# Shaping a nanobody against a zinc-ribbon protein

A tryptophan sits on a loop of the target, its broad aromatic ring part of a site rich in arginine and lysine. That target is a zinc-ribbon domain containing protein from Betaproteobacteria, and the binder is a nanobody of 122 residues.

Target sequence: MTISIDRSQWCRRSQRTTGHYDEDATEYEGIRCKCRLCTRSFVFTAEEQKNAYEVEKRFVWYLPKHCKECASHRESIEEPTKASRQEEGVSLNPVSC

Starting nanobody: QVQLQESGGGLVQAGGSLRLSCAAAGRTSSIANMGWFRQAPGKEREFVGTMDFDRGRTYYADSVKGRFIISRDNAKNTVYLQMNSLKPEDTAVYYCAAESDWSTLPDGFDYWGQGTQVTVSS

Predicted structure:
């Protein structure tokens, strides 16, 4: 089964880069990732890539940092607080679509 | 948390080179990626390039491929942007950014530096 790349569905700013893919790539392929919590390998599947980049509009070089099991526990883990430039009236906007 | 400080900006003539540095301090073990963005006056902040720390891979915007090189000094938690063959179109404030392990943002970058000005004169 192949999962085709539709670059026209990528976030607008993603369309200015190739991300993880060759310029002429036509299909997503699984990407092996390492979970930063449990350290086990997992695969960011072609279908998950299509959903992340074409539907959720994530930046095209985004990769998951945690396997599904560890990610499901994220809400119970204390997260570092970002440095707050917002207190100075400056927006720390990420690059968005 | 994480603090980022850029340095190395300045004025340079077209065709010249400049090297930016970004030093990370604080909980640097939680950083998964670091990258560079830039913003010219009146324009949106645009992606320049990033380094994925787990893979050691670099990725670039099309506009800078072949001219800009990101490298890392792991011992110092410092990322560099070597900018070669500079053009007036590269004039911008350059921002260092970091993606933490637990970022929930769509692009992932949840820590930002203050920016350093790069001006390329013709």
């Amino acid at each position: 089964m192949t999962i085709s790349i539709d670059r026209s569905q990528w976030c607008r700013r993603s369309q200015r880069t190739t991300g993880h893919y060759d310029e002429d790539a036509t299909e997503y392929e699984g990407i092996r990732c390492k979970c930063r919590l449990c350290t086990r390998s997992f695969v960011f599947t072609a279908e998950e890539q299509k959903n992340a980049y074409e539907v959720e509009k994530r930046f095209v070089w985004y990769l998951p940092k945690h396997c599904k099991e560890c990610a499901s526990h994220r809400e119970s883990i204390e997260e570092p607080t970002k440095a707050s430039r917002q207190e100075e009236g400056v927006s720390l906007n990420p690059v968005s679509c | 948390q994480v603090q980022l400080q850029e340095s190395g900006g300045g004025l340079v003539q077209a065709g010249g080179s400049l090297r930016l540095s970004c030093a990370a301090a604080g909980r640097t073990s939680s950083i998964a990626n670091m990258g560079w963005f830039r913003q010219a006056p009146g324009k949106e902040r645009e992606f320049v390039g990033t380094m994925d720390f787990d893979r050691g891979r670099t990725y670039y915007a099309d506009s800078v491929k072949g001219r800009f090189i990101i490298s890392r000094d792991n011992a110092k938690n410092t990322v560099y942007l070597q900018m070669n063959s500079l053009k007036p179109e590269d004039t911008a404030v350059y921002y260092c950014a970091a993606e933490s392990d637990w970022s929930t943002l769509p692009d992932g970058f949840d820590y930002w530096g203050q920016g350093t000005q790069v001006t390329v004169s013709s």

Every structure and every effect on binding described here comes from computation, not from experiment. Residues are numbered sequentially along each chain, without an antibody numbering scheme. Replacements are always in the binder, and each variant is compared with the best design so far.

## 1. Positions 103 and 109

Q: What happens when Ser103 to Gly is combined with Phe109 to Arg, both in CDR3?

A: The variant is expected to be a much weaker binder. Ser103 has no steady contact, whereas Phe109 rests against target Trp61, and the changed binder cannot be placed reliably. Trading an aromatic partner for a positive charge is a plausible cause, though glycine may also loosen the loop. The starting design stays.

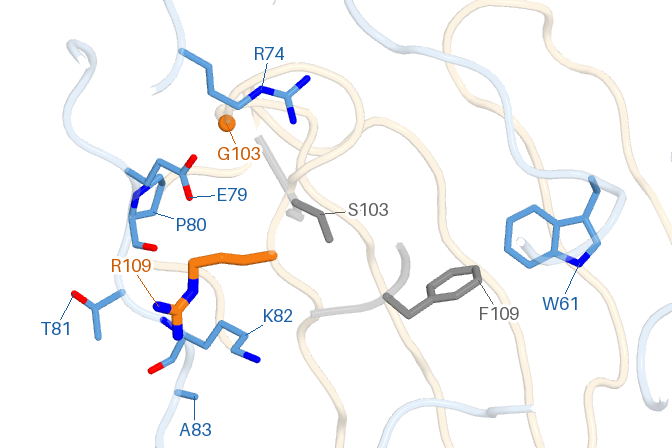
Phe109 to Arg and Ser103 to Gly, with target residues including Trp61 and Arg74; old side chains are gray, new ones orange and the target's residues blue. Only one of the repeated predictions is pictured each time, with dashes for its possible hydrogen bonds; some don't hold up in repeat predictions, and the text doesn't count them.

## 2. Positions 33 and 102

Q: How does the binder fare with Asn33 to Glu in CDR1 and Trp102 to Lys in CDR3?

A: It comes out far behind in the prediction. Asn33 only grazes target Lys65, but Trp102 lies against target His66, Arg74 and Ile77. No dependable complex emerges for the variant. Lysine would give up the broad ring and bring a positive charge near an arginine, although the two replacements cannot be judged separately. Neither is kept.

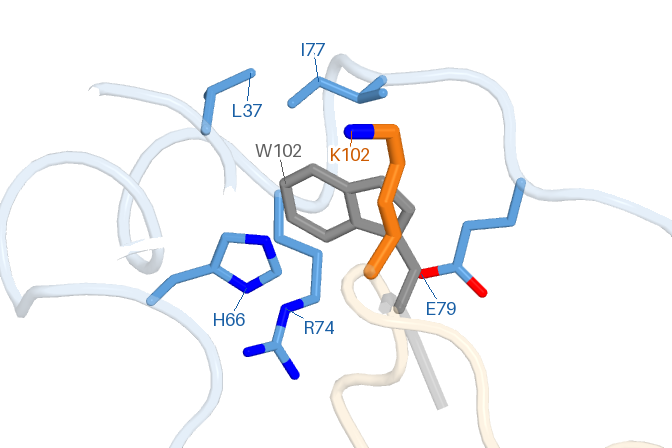
Trp102 to Lys, with target Leu37, His66, Arg74 and Ile77.

## 3. Positions 101 and 111

Q: What is the effect of Asp101 to Asn together with Tyr111 to Phe, both in CDR3?

A: The pair is predicted to diminish binding and is dropped. Asp101 forms a salt bridge with target Arg36, while Tyr111 merely brushes target Thr81, Lys82 and Ala83. The variant's placement is uncertain. Asparagine keeps aspartate's shape without its charge, so the missing salt bridge is the likelier explanation.

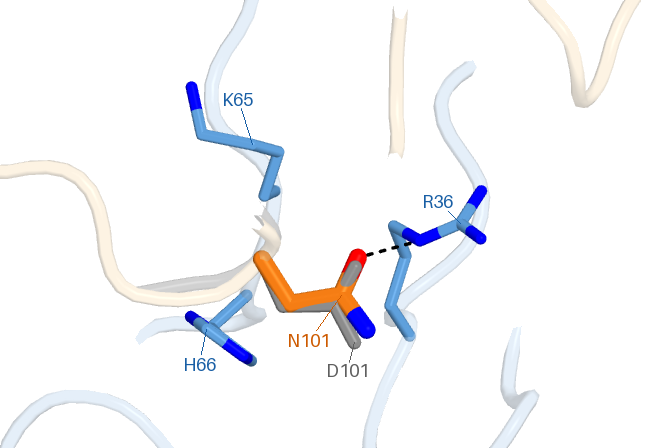
Asp101 to Asn, with target Arg36, Lys65 and His66.

## 4. Position 32

Q: What does Ala32 to Arg do in CDR1?

A: By the model, this variant is far less likely to bind, so alanine stays. Its small side chain nestles against target Arg36 and Lys65, and with arginine there the model finds no convincing arrangement. A long, positive side chain probably crowds and repels these positive neighbours.

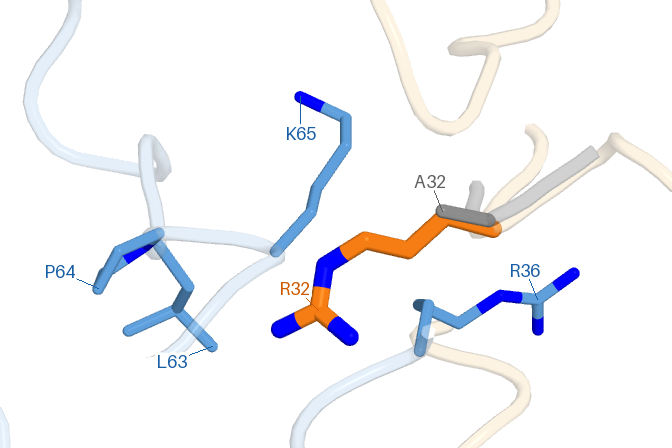
Ala32 to Arg, with target Arg36, Leu63, Pro64 and Lys65.

## 5. Positions 32 and 107

Q: How does Ala32 to Ser in CDR1, paired with Asp107 to Ala in CDR3, compare?

A: It comes out ahead in the prediction, and both replacements are carried forward. Ser32 still meets target Arg36 and Lys65, and Ala107 still meets target Phe59. The binder shifts, however. Its framework Arg45 gains a backbone hydrogen bond to target Arg13 and a contact with target Pro94, and its Phe47 reaches target Thr17. Alanine may suit an aromatic neighbour better than aspartate does, but neither replacement can take sole credit.

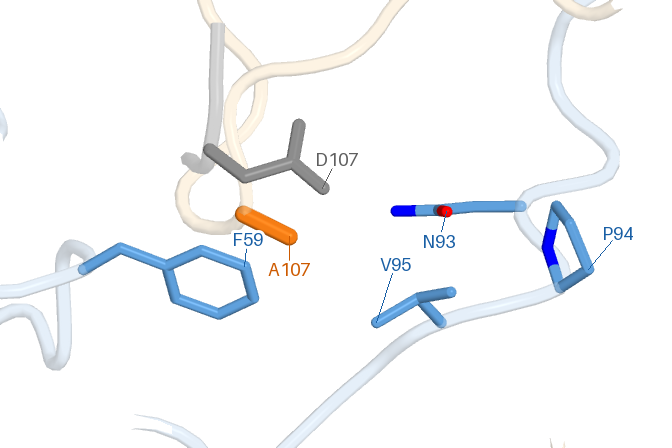
Asp107 to Ala, with target Phe59, Asn93, Pro94 and Val95.

## 6. Position 104

Q: What follows from Thr104 to Glu in CDR3?

A: This variant is expected to be a stronger binder and becomes the best design so far. Threonine lightly touches target Arg74, and glutamate lightly touches target Arg58 instead. Such faint contacts do not explain the gain.

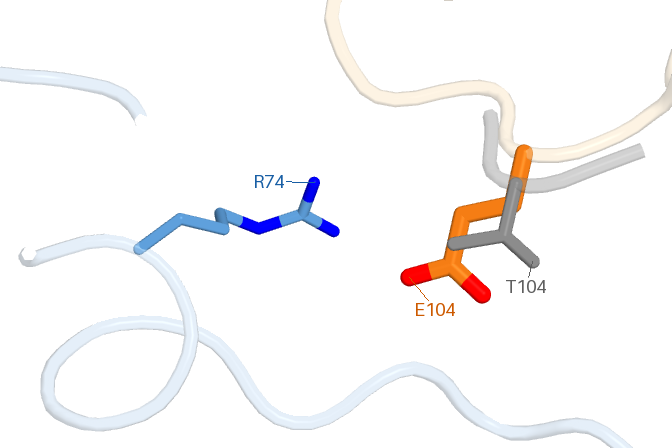
Thr104 to Glu, with target Arg74.

## 7. Position 102

Q: How does Trp102 to Asp in CDR3 affect the design?

A: The prediction puts it far behind, and tryptophan is retained. Trp102 now lies among target His66, Ala71, Arg74 and Glu78, with a backbone hydrogen bond to that arginine and a hydrogen bond to that glutamate. Aspartate leaves the binder without a reliable position. Since the variant carrying lysine here also fares badly, this spot seems to need the large ring more than a charge of either sign.

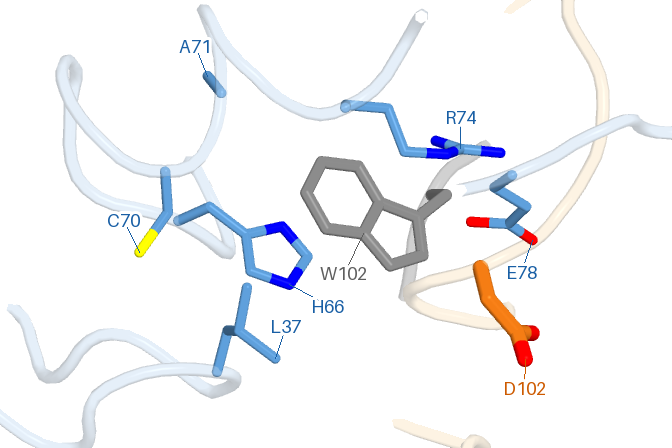
Trp102 to Asp, with target Leu37, His66, Ala71, Arg74 and Glu78.

## 8. Positions 50 and 57

Q: What comes of making Thr50 to Glu and Arg57 to Gly in CDR2?

A: The model makes binding much less likely, and both are discarded. Thr50 sits against target Trp61, and Arg57 donates a hydrogen bond to the backbone of target Gly19. The variant yields no trustworthy complex. Pressing a charge against the tryptophan could be responsible, as could removing the arginine side chain.

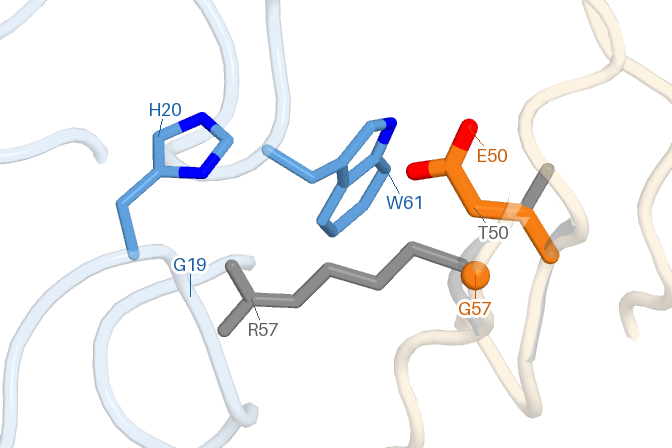
Thr50 to Glu and Arg57 to Gly, with target Gly19, His20 and Trp61.

## 9. Positions 57 and 101

Q: What happens with Arg57 to Lys in CDR2 and Asp101 to Glu in CDR3?

A: Together they are predicted to boost binding, and both join the best design so far. Lys57 only skims target Gly19, giving up arginine's hydrogen bond. Glu101 keeps the salt bridge to target Arg36 and the contact with target His66, while adding a hydrogen bond to that histidine and a contact with target Lys65. The longer acid's reach is a reasonable explanation, though it is not tested alone.

The surroundings adjust too. Binder Asp52 gains a salt bridge with target Lys65, and binder Trp102 picks up target Leu37 while losing target Ala71 and its backbone bond to target Arg74. Binder Ser32 leaves target Arg36, and binder Glu104 ends up near the like charge of target Glu78.

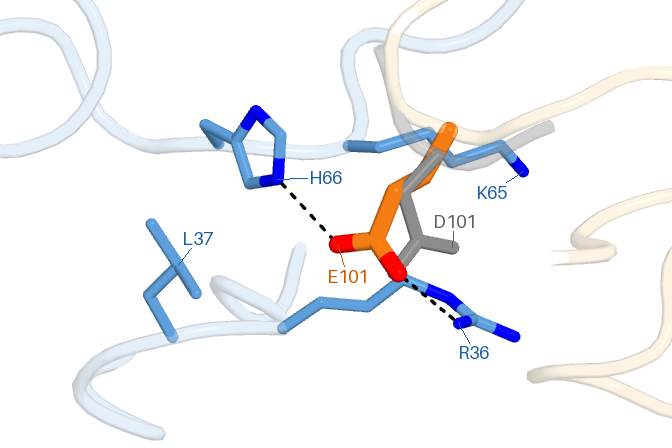
Asp101 to Glu, with target Arg36, Leu37, Lys65 and His66.

## 10. Position 59

Q: What is the result of Tyr59 to Leu in CDR2?

A: A weaker binder is expected, so tyrosine stays. Both side chains touch target Gly19, His20 and Trp61, but the neighbours change. Binder Tyr60 trades its backbone hydrogen bonds to target Thr18 for bonding to target Thr17, and binder Arg55 loses target Leu63. Despite new contacts elsewhere, leucine seems less able to hold this stretch in register.

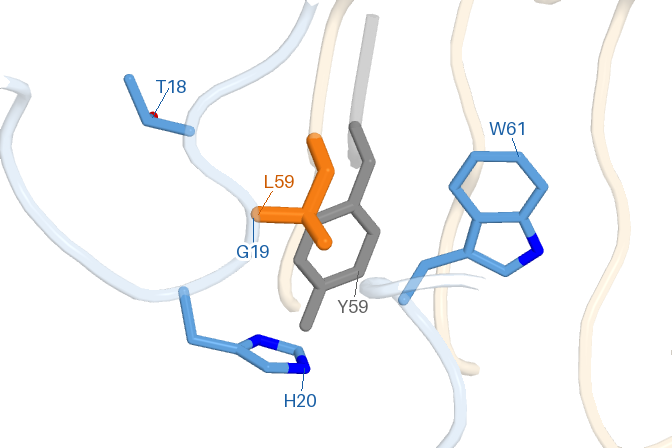
Tyr59 to Leu, with target Thr18, Gly19, His20 and Trp61.

## 11. Positions 52 and 109

Q: Where do Asp52 to Lys in CDR2 and Phe109 to Ser in CDR3 leave the design?

A: They leave it far behind in the prediction and are not adopted. Asp52 pairs with target Lys65, and Phe109 leans on target Trp61; the variant has no well-defined placement. One replacement swaps attraction for likely repulsion and the other removes an aromatic surface, so either could account for the loss.

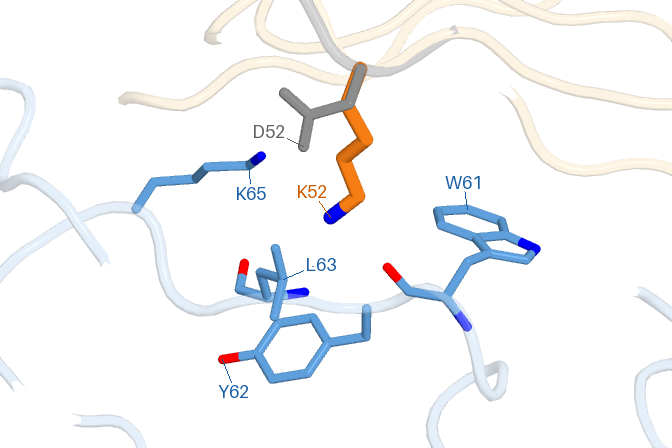
Asp52 to Lys, with target Trp61, Tyr62, Leu63 and Lys65.

## 12. Position 104

Q: What does Glu104 to Leu do in CDR3?

A: Predicted binding is about the same, and glutamate remains. Leucine removes the like charge near target Glu78 and brushes target Arg74, but binder Trp102 loses its snug contact with target Leu37 and Glu78. These effects may cancel. Position 104 evidently does not require a negative charge in this design.

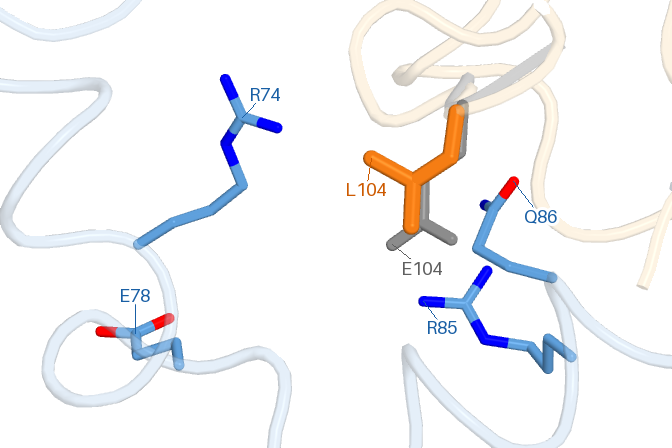
Glu104 to Leu, with target Arg74, Glu78, Arg85 and Gln86.

## 13. Position 107

Q: How does the design respond to Ala107 to Pro in CDR3?

A: It becomes far less likely to bind, by the model, and alanine is kept. Ala107 touches target Phe59, whereas the proline variant cannot be positioned with confidence. Both aspartate and alanine allow that contact, which suggests that proline's rigid ring and missing backbone NH disturb the loop's shape.

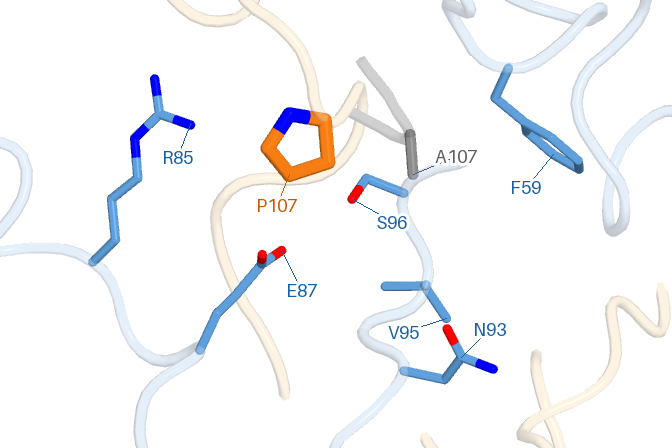
Ala107 to Pro, with target Phe59, Asn93 and Val95 among the residues drawn.

## 14. Positions 32 and 59

Q: What is the effect of Ser32 to Ile in CDR1 alongside Tyr59 to Phe in CDR2?

A: This combination is predicted to diminish binding and is set aside. Phenylalanine preserves tyrosine's contacts with target Gly19, His20 and Trp61. Ile32 touches target Arg36 as well as target Lys65, but binder Ile31 loses its backbone hydrogen bond to that arginine and binder Glu101 loses contact with that lysine. Extra bulk at 32 may displace these neighbours, although the missing tyrosine hydroxyl could also matter.

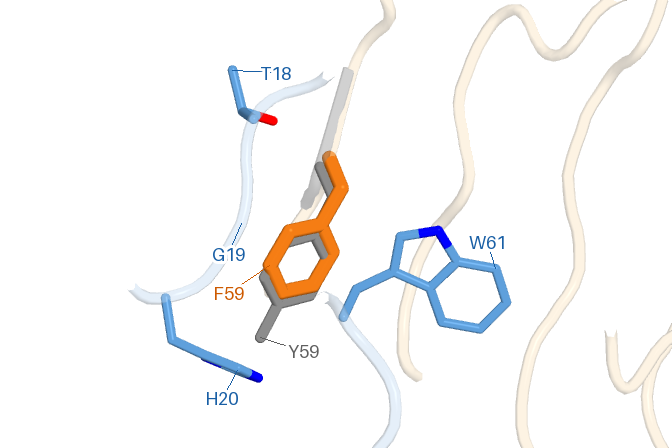
Tyr59 to Phe, with target Thr18, Gly19, His20 and Trp61.

## 15. Positions 55 and 59

Q: How do Arg55 to Asp and Tyr59 to Leu fare together in CDR2?

A: The variant is expected to be a much weaker binder, and neither replacement is kept. Arg55 hydrogen-bonds to the backbone of target Arg32 and lies against target Leu63, while Asp55 makes no lasting contact. Leu59 keeps tyrosine's partners, but binder Tyr60 again loses its bonds to target Thr18, and the binder's own Lys65 exchanges packing for a hydrogen bond to that threonine. Leucine alone costs less, so the additional drop probably comes from losing the arginine's reach and hydrogen bond.

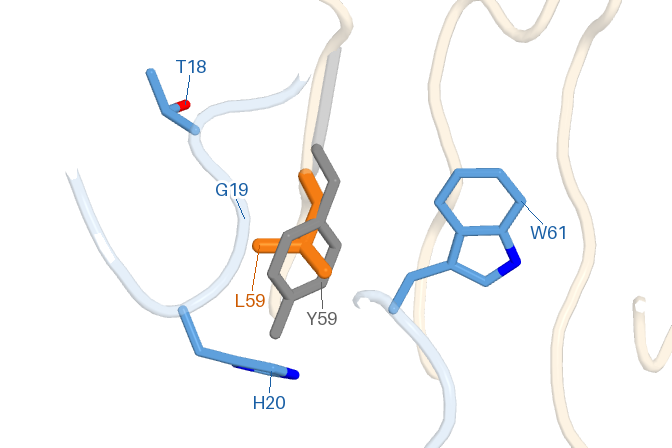
Tyr59 to Leu, with target Thr18, Gly19, His20 and Trp61.

## 16. Position 29

Q: What happens with Ser29 to Tyr in CDR1?

A: The prediction is essentially unchanged, and serine stays. Either residue only grazes target Arg36, so there appears to be room at this edge. Farther off, binder Glu104 moves from near target Glu78 into a salt bridge with target Arg74, binder Leu105 gains a backbone hydrogen bond to target Arg58, and binder Trp102 loses target Leu37, with no net benefit.

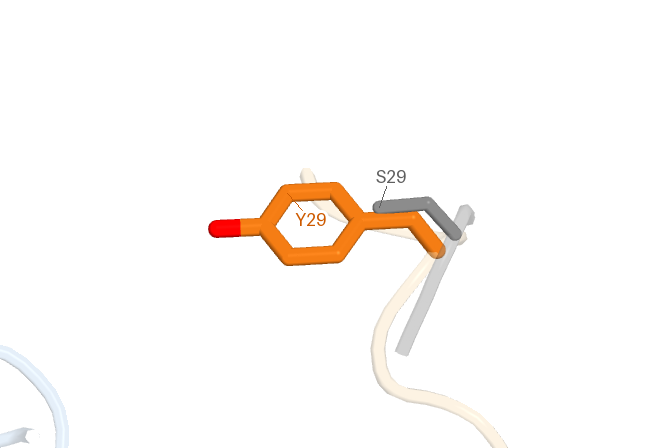
Ser29 to Tyr, with no target residue close enough to be drawn.

## 17. Positions 31 and 99

Q: What comes of Ile31 to Val in CDR1 with Glu99 to Ile in CDR3?

A: The pair falls far behind in the prediction and is dropped. Ile31 bonds to target Arg36 through its backbone, which valine could also do, and Glu99 has only a glancing contact with target Trp61. The variant has no reliable placement, and these contacts do not explain why. Losing an acid beside a positive surface is one possibility.

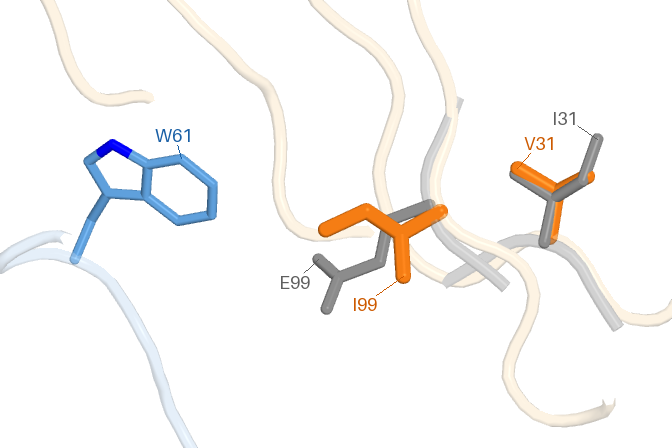
Glu99 to Ile and Ile31 to Val, with target Trp61.

## What this target wants from a binder

The overall best design is variant 9, which comes out far ahead of the start in the prediction and has a confidently modelled interface. It carries Ala32 to Ser, Arg57 to Lys, Asp101 to Glu, Thr104 to Glu and Asp107 to Ala.

Final sequence: QVQLQESGGGLVQAGGSLRLSCAAAGRTSSISNMGWFRQAPGKEREFVGTMDFDRGKTYYADSVKGRFIISRDNAKNTVYLQMNSLKPEDTAVYYCAAESEWSELPAGFDYWGQGTQVTVSS

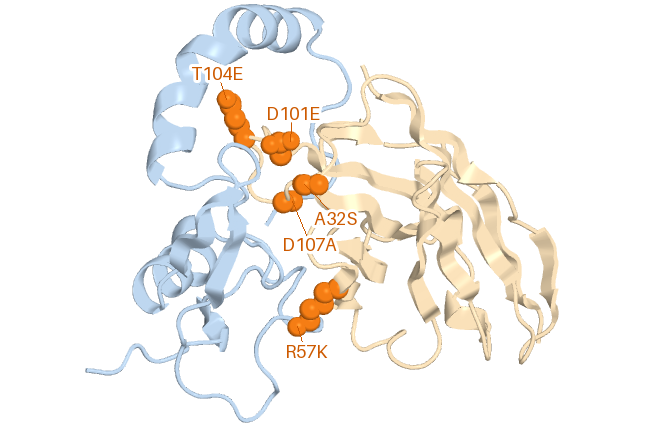
The whole final complex, with the target pale blue, the binder pale orange and the side chains that differ from the start as orange spheres.

The predictions favor acids facing target Arg36 and Lys65, supplied by binder Asp52, Asp54 and Glu101, with a small residue such as serine at binder position 32. They favor uncharged, largely aromatic company for target Trp61, from binder Phe47, Thr50, Tyr59 and Phe109. Binder Trp102 is the preferred ring against target Leu37, His66, Arg74 and Glu78, while binder Ala107 fits beside target Phe59 and binder Arg55 reaches the backbone of target Arg32.

The framework contributes too, although it is never varied. Binder Glu44 pairs with target Arg12 and Arg13, binder Tyr60 and Asp62 make backbone bonds to target Thr18 and Arg16, and binder Arg45 and Trp112 cover target Pro94 and Val95.

Binder positions 29 and 104 allow some freedom. The predictions argue against arginine at 32, leucine at 59, aspartate at 55 or 102, and proline at 107. Less directly, because the replacements come in pairs, they also discourage removing the acids at 52 and 101 or the aromatic ring at 109.